# A nanobody against a DUF493 family protein

The site on this DUF493 family protein, from a Myxococcales bacterium, posed a mixed chemical problem. A helix rich in small, nonpolar side chains ran into a loop bearing histidine and aspartate, with strands and a proline-rich stretch nearby. A binder had to cover the greasy surface while satisfying the polar groups around it. All structures and outcomes described here came from model predictions, and none from experiment.

Target sequence: MTSTPTPPHPRTAPSRDALLAVHDFPGEFIIKVFGPGPEQSDFNTRAAALAREVIRDEARITTRERVTPSGAKVCVTLEMHVLTVEEVEQVYARLYTLRDLLMIL

Starting nanobody: QVQLQESGGGLVEAGGSLRLSCLGSGLFSSINRVGWFRQAPGKEREFVASIRMSDGSTNYADSVKGRFTISRDNAKNTVYLQMSSLKPEDTAVYYCAGSPFSSLPVWGQGTQVTVSS

Computed backbone of the complex, before any changes:
Amino acid sequence: MTSTPTPPHPRTAPSRDALLAVHDFPGEFIIKVFGPGPEQSDFNTRAAALAREVIRDEARITTRERVTPSGAKVCVTLEMHVLTVEEVEQVYARLYTLRDLLMIL
Amino acid sequence: QVQLQESGGGLVEAGGSLRLSCLGSGLFSSINRVGWFRQAPGKEREFVASIRMSDGSTNYADSVKGRFTISRDNAKNTVYLQMSSLKPEDTAVYYCAGSPFSSLPVWGQGTQVTVSS
Repeated sequence: MTSTPTPPHPRTAPSRDALLAVHDFPGEFIIKVFGPGPEQSDFNTRAAALAREVIRDEARITTRERVTPSGAKVCVTLEMHVLTVEEVEQVYARLYTLRDLLMIL
Repeated sequence: QVQLQESGGGLVEAGGSLRLSCLGSGLFSSINRVGWFRQAPGKEREFVASIRMSDGSTNYADSVKGRFTISRDNAKNTVYLQMSSLKPEDTAVYYCAGSPFSSLPVWGQGTQVTVSS
């Protein structure tokens, strides 16, 4: 069974109109992605790689990780400089292919 | 940590006016743009208007151009939607949204606007 985490109000990913309405393009965009910790999985590496498939310029993306005290979960923070709303849509689409995704913020 | 709360909805006759407020709390200064959206029963949520907080530039959906005005008061952490010449088709729950720290948008809980004919 596959299920996609749901944000509080819109569906799993915001619509293009929502993204254009509340973000500037070009501009900063930050996504936090939650999954199993690095002792149980390679989730962190896969999440960062998927984002970098879209944001290929290394100067436009920084990835950071925070592991819970128990080690059970990781939060991967994707700090991006995006040129277009399409880049954001493509990053979300790629991240939602992660089968072990717990949540995206 | 940004929270948004809409207010000002209610029942109004067609042709009337109403002003909605979107009050922000927490790190409201982290929001670059605030947008208003609405959702009528059985329909998808749709864009209404947006404002850039730094310079006040605005965008409007074609369906509300000339009738609705979005504005902000940065000192009060508030964005307004002034609605005029209201039509029954404007009946919806109205939501405000913003993108703190350029992240996924945060949404308010909504305020009901009902326009009777």

Numbering runs sequentially along each chain, without an antibody scheme. Each variant was built on the template, the best design so far, and compared with it. Mutated residues always belong to the nanobody.

## CDR3 and the target's proline-rich stretch

With arginine in place of Leu104, the variant behaved as a greatly improved binder in the prediction and became the template. Leucine had rested against the target's Pro14, Tyr92 and Leu105. Arginine kept Pro14 and Leu105, gave up Tyr92, reached Pro10 and hydrogen-bonded to the backbone of Thr12. Its long stem probably preserved the nonpolar contact while its tip found a polar partner.

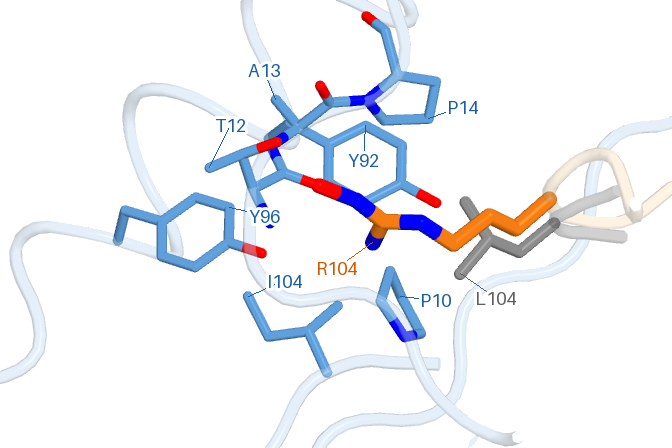
Arginine (orange) in place of Leu104 (gray), with target residues in blue, including Pro10, Thr12, Pro14 and Tyr92. Throughout, dashed lines are the polar contacts of just the one model drawn; the text counts only contacts that most of the models share.

## The target's helix and Asp24

The variant with leucine in place of Gly35, in CDR1, was predicted to underperform the template by far. Glycine had only grazed the target's Val22, and the variant could not be placed reliably on the target. There may have been no room for a large side chain so near the helix.

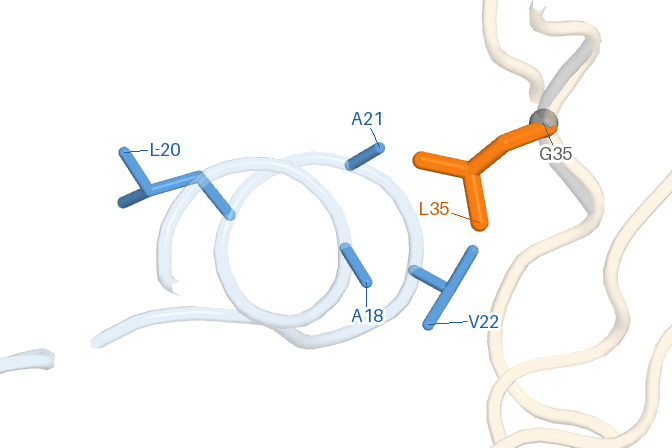
Leucine in place of Gly35, overlaid on the template's pose near the target's Ala21 and Val22.

Asparagine in place of Arg33, also in CDR1, made the modelled binder much less sticky. Arginine had lain against the target's Val22 and His23 and formed a salt bridge with Asp24. No dependable pose emerged for the variant, whose shorter, neutral side chain could not have supplied that charge pairing.

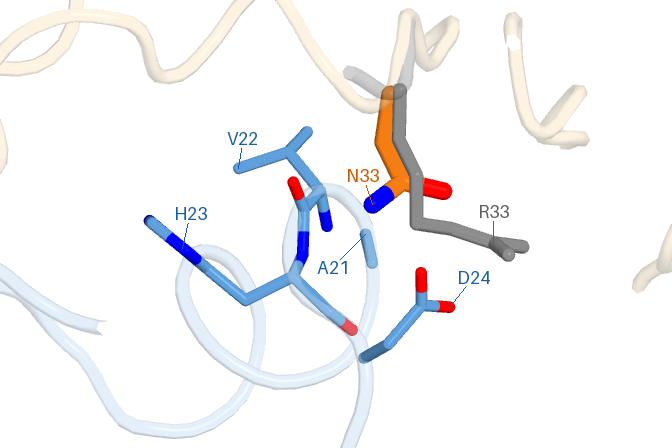
Asparagine in place of Arg33, overlaid on the template's pose near the target's Val22, His23 and Asp24.

With glycine in place of Pro105, in CDR3, binding would probably be badly compromised. The proline ring had touched the target's Pro14, Ala18 and Val22, whereas the variant's placement was uncertain. Glycine removes both a nonpolar surface and a restraint on the backbone, and either loss could have mattered.

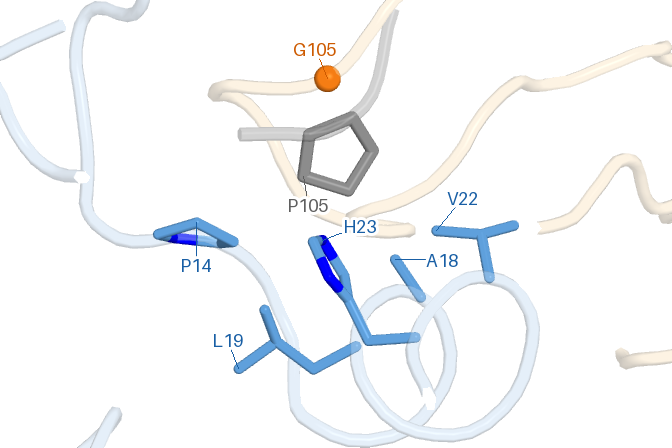
Glycine in place of Pro105, overlaid on the template's pose near the target's Pro14, Ala18 and Val22.

Next came valine in place of Arg52, in CDR2, and predicted affinity worsened. Arginine had formed a second salt bridge to the target's Asp24, while valine made no lasting contact. The penalty was milder than at Arg33, suggesting that this bridge played a supporting role.

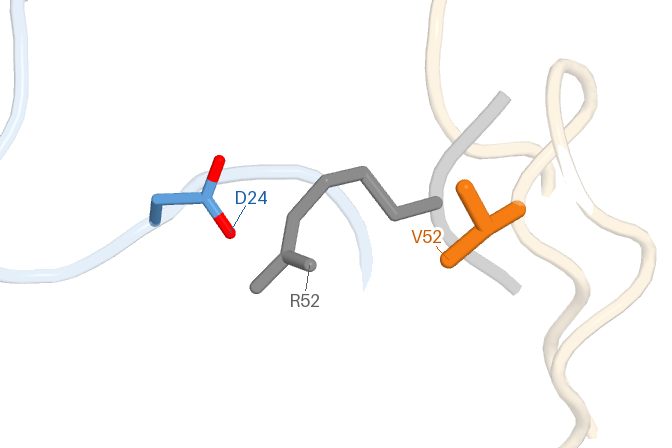
Valine in place of Arg52, with the target's Asp24.

## CDR3 along the helix and strands

The variant with methionine in place of Ser99 behaved as a severely compromised binder in the model. Serine had nestled against the target's Val22 and His23, hydrogen-bonding to the Val22 backbone. The variant found no convincing pose, perhaps because methionine was too large for this space.

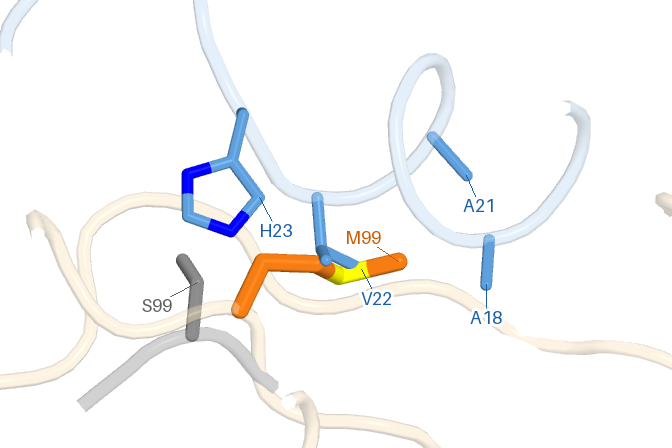
Methionine in place of Ser99, overlaid on the template's pose near the target's Val22 and His23.

With serine in place of Arg104, computed binding fell far short of the template's. Serine formed a hydrogen bond to the target's Tyr92 but lost arginine's contacts with Pro10, Thr12, Pro14 and Leu105. A short polar group apparently could not replace a side chain that spanned so much surface.

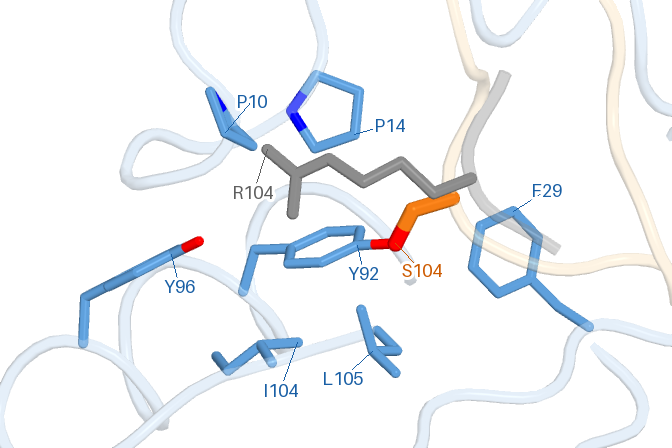
Serine in place of Arg104, with the target's Pro10, Pro14, Tyr92 and Leu105.

Leucine in place of Pro105 was predicted to leave the binder far less sticky. Proline's fit against the target's Pro14, Ala18 and Val22 gave way to an unresolved pose. Since both glycine and a larger nonpolar residue fared badly, the ring's compact shape or rigidity seemed to be what counted.

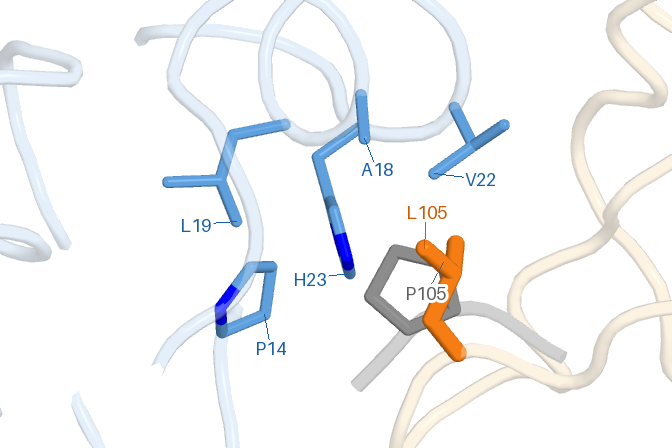
Leucine in place of Pro105, with the target's Pro14, Ala18 and Val22.

Putting isoleucine in place of Arg104 would be expected to weaken binding greatly. Isoleucine still touched the target's Pro14 and Leu105, but missed Pro10 and could not bond to the Thr12 backbone. As with the original leucine, nonpolar contact alone appeared to be a poor substitute.

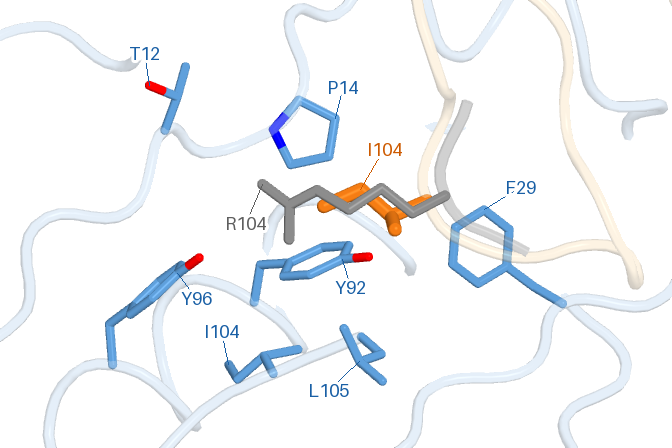
Isoleucine in place of Arg104, with the target's Thr12, Pro14 and Leu105.

One variant combined serine in place of Gly98, isoleucine in place of Ser99 and tryptophan in place of Ser102, and predicted affinity dropped sharply. In the template, Gly98 had brushed the target's Val22, Ser99 had met Val22 and His23, and Ser102 had touched Glu28 while pairing backbone to backbone with Ile30. The variant had no trustworthy pose. All three mutations added bulk, so crowding was plausible, but none could be blamed individually.

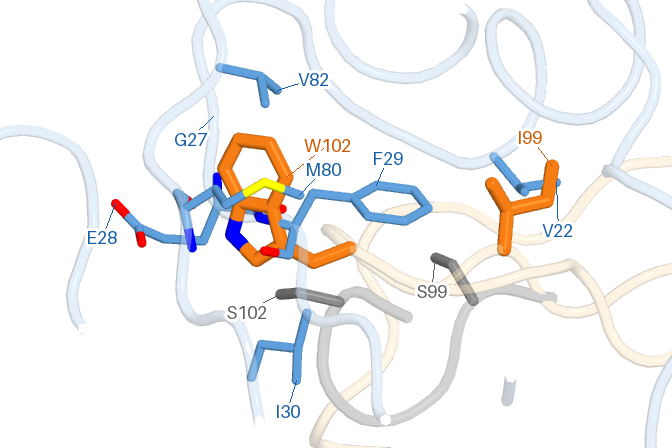
Tryptophan in place of Ser102 and isoleucine in place of Ser99, overlaid on the template's pose near the target's Val22, Glu28 and Ile30.

With tyrosine in place of Arg33, histidine in place of Ser102 and tyrosine in place of Arg104, the variant was modelled as a far poorer binder. It could not be positioned with confidence. Rings had replaced the residues that met the target's Asp24, Glu28 and Thr12, respectively, and their separate effects could not be untangled.

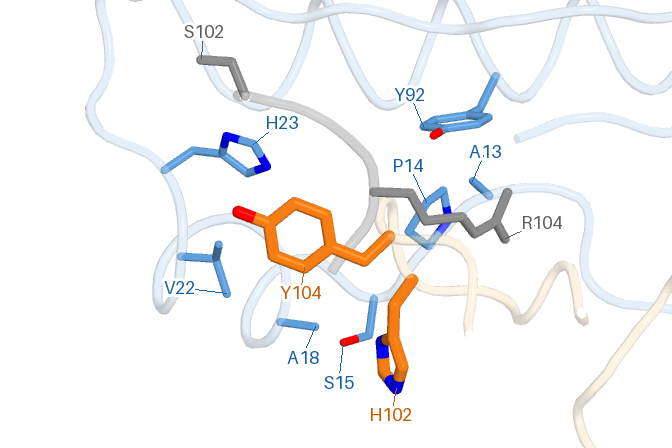
Tyrosine in place of Arg104 and histidine in place of Ser102, with the target's Pro14, Val22, His23 and Tyr92.

The variant with glutamine in place of Arg104 was predicted to underperform the template. Glutamine kept the contact with the target's Leu105 and hydrogen-bonded to the backbone of the target's Ile104, but lost Pro10, Thr12 and Pro14. It cost less than serine or isoleucine had, consistent with a preference for length combined with a polar tip.

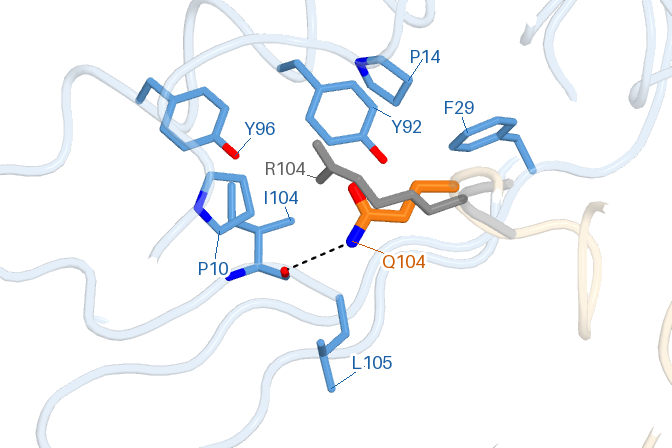
Glutamine in place of Arg104, with the target's Pro10, Pro14, Ile104 and Leu105.

## Around the target's His23 and Ile30

Lysine in place of Asn32, leucine in place of Met53 and threonine in place of Ser103 together made the binder stickier in the prediction, and all three entered the template. Lysine, in CDR1, grazed the target's Glu28, where asparagine had made no steady contact. Neither residue at position 53, in CDR2, engaged the target consistently. Threonine, in CDR3, kept the backbone hydrogen bond to the target's His23 and added contact with Ile30. Its extra methyl group may have helped, as may lysine's charge, but no variant separated the mutations.

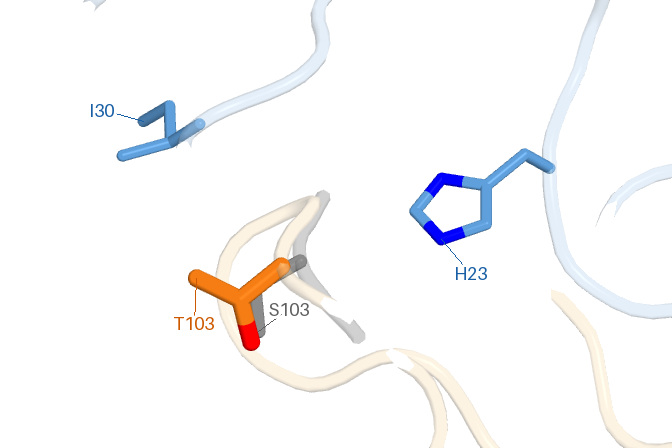
Threonine in place of Ser103, with the target's His23 and Ile30.

With alanine in place of Ser99, binding would probably improve, and this mutation was carried forward too. Alanine stayed against the target's Val22 and His23 but gave up the hydrogen bond. The nanobody's Arg104 also lost a contact it had by then made with the target's Tyr92. These losses did not explain the gain, though a small nonpolar group may have suited a snug space better than a hydroxyl, which is costly to strip of water.

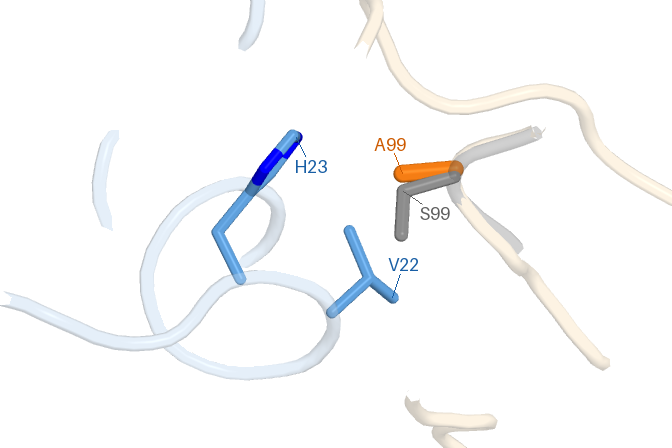
Alanine in place of Ser99, with the target's Val22 and His23.

Phenylalanine in place of Ala99 followed, and computed affinity fell steeply. Alanine had fitted against the target's Val22 and His23, but the variant had no reliable pose. Together with the methionine result, this pointed to a size limit.

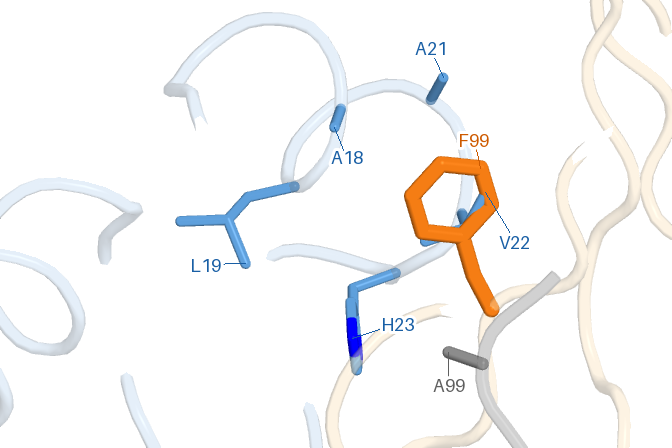
Phenylalanine in place of Ala99, overlaid on the template's pose near the target's Val22 and His23.

The variant with isoleucine in place of Ser102 behaved as a much weaker binder in the model. It kept the contact with the target's Glu28 and the backbone pairing with Ile30, and even added packing against Ile30. Elsewhere, the nanobody's Ser50 lost touch with the target's Ala21. The local contacts did not account for so large a drop, although the branched side chain may have shifted the binder's seating.

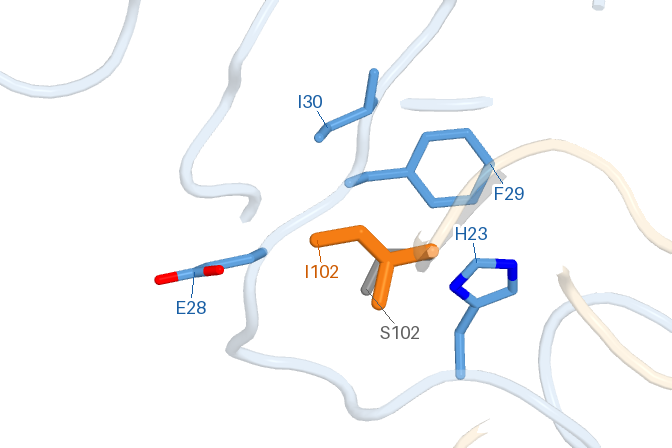
Isoleucine in place of Ser102, with the target's Glu28 and Ile30.

With leucine in place of Arg33, predicted binding lagged far behind the template's. Arginine had by now added a hydrogen bond to the target's Ala21 backbone to its contacts with Val22, His23 and Asp24. The variant yielded no credible pose. Neither polar asparagine nor nonpolar leucine had served here, suggesting that arginine's reach and charge mattered.

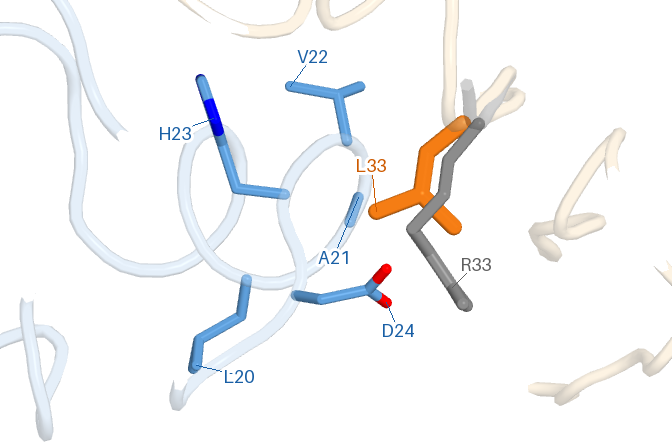
Leucine in place of Arg33, overlaid on the template's pose near the target's Ala21, Val22, His23 and Asp24.

## What the target wants from a binder

The best design carried Lys32, Leu53, Ala99, Thr103 and Arg104. It was predicted to bind far better than the starting nanobody, and its interface was modelled with confidence.

Its sequence: QVQLQESGGGLVEAGGSLRLSCLGSGLFSSIKRVGWFRQAPGKEREFVASIRLSDGSTNYADSVKGRFTISRDNAKNTVYLQMSSLKPEDTAVYYCAGAPFSTRPVWGQGTQVTVSS

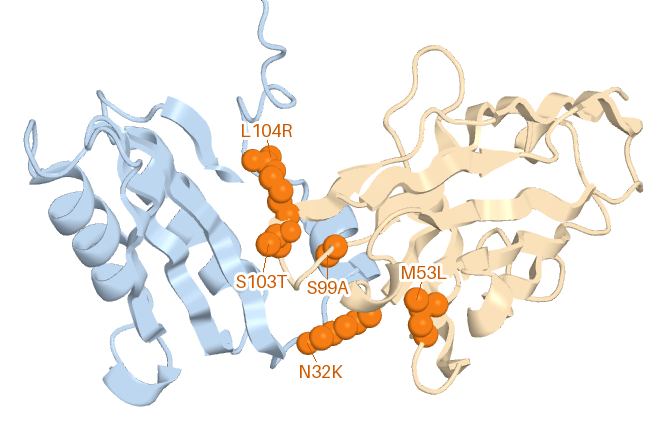
The whole final complex, with the target pale blue, the binder pale orange and side chains that differ from the start as orange spheres.

The predictions favored long, positively charged side chains at three nanobody positions. Arg33 and Arg52 paired with the target's Asp24. Arg104 ended up against the target's Pro14 and Leu105, hydrogen-bonding to Tyr96 and to the backbones of Thr12 and Ile104.

Over the target's helix, they favored a compact fit from the nanobody's Gly35, Ala99 and Pro105. Framework residues Phe37, Phe47 and Trp107 covered the target's Ala18 and Ala21, though they were never varied. Small residues also seemed to suit the nanobody's positions 102 and 103, where serine and threonine made backbone hydrogen bonds to the target's Ile30 and His23.

The predictions argued against adding bulk at positions 35, 99 or 102, replacing Pro105, or trading any of those three arginines for a neutral side chain.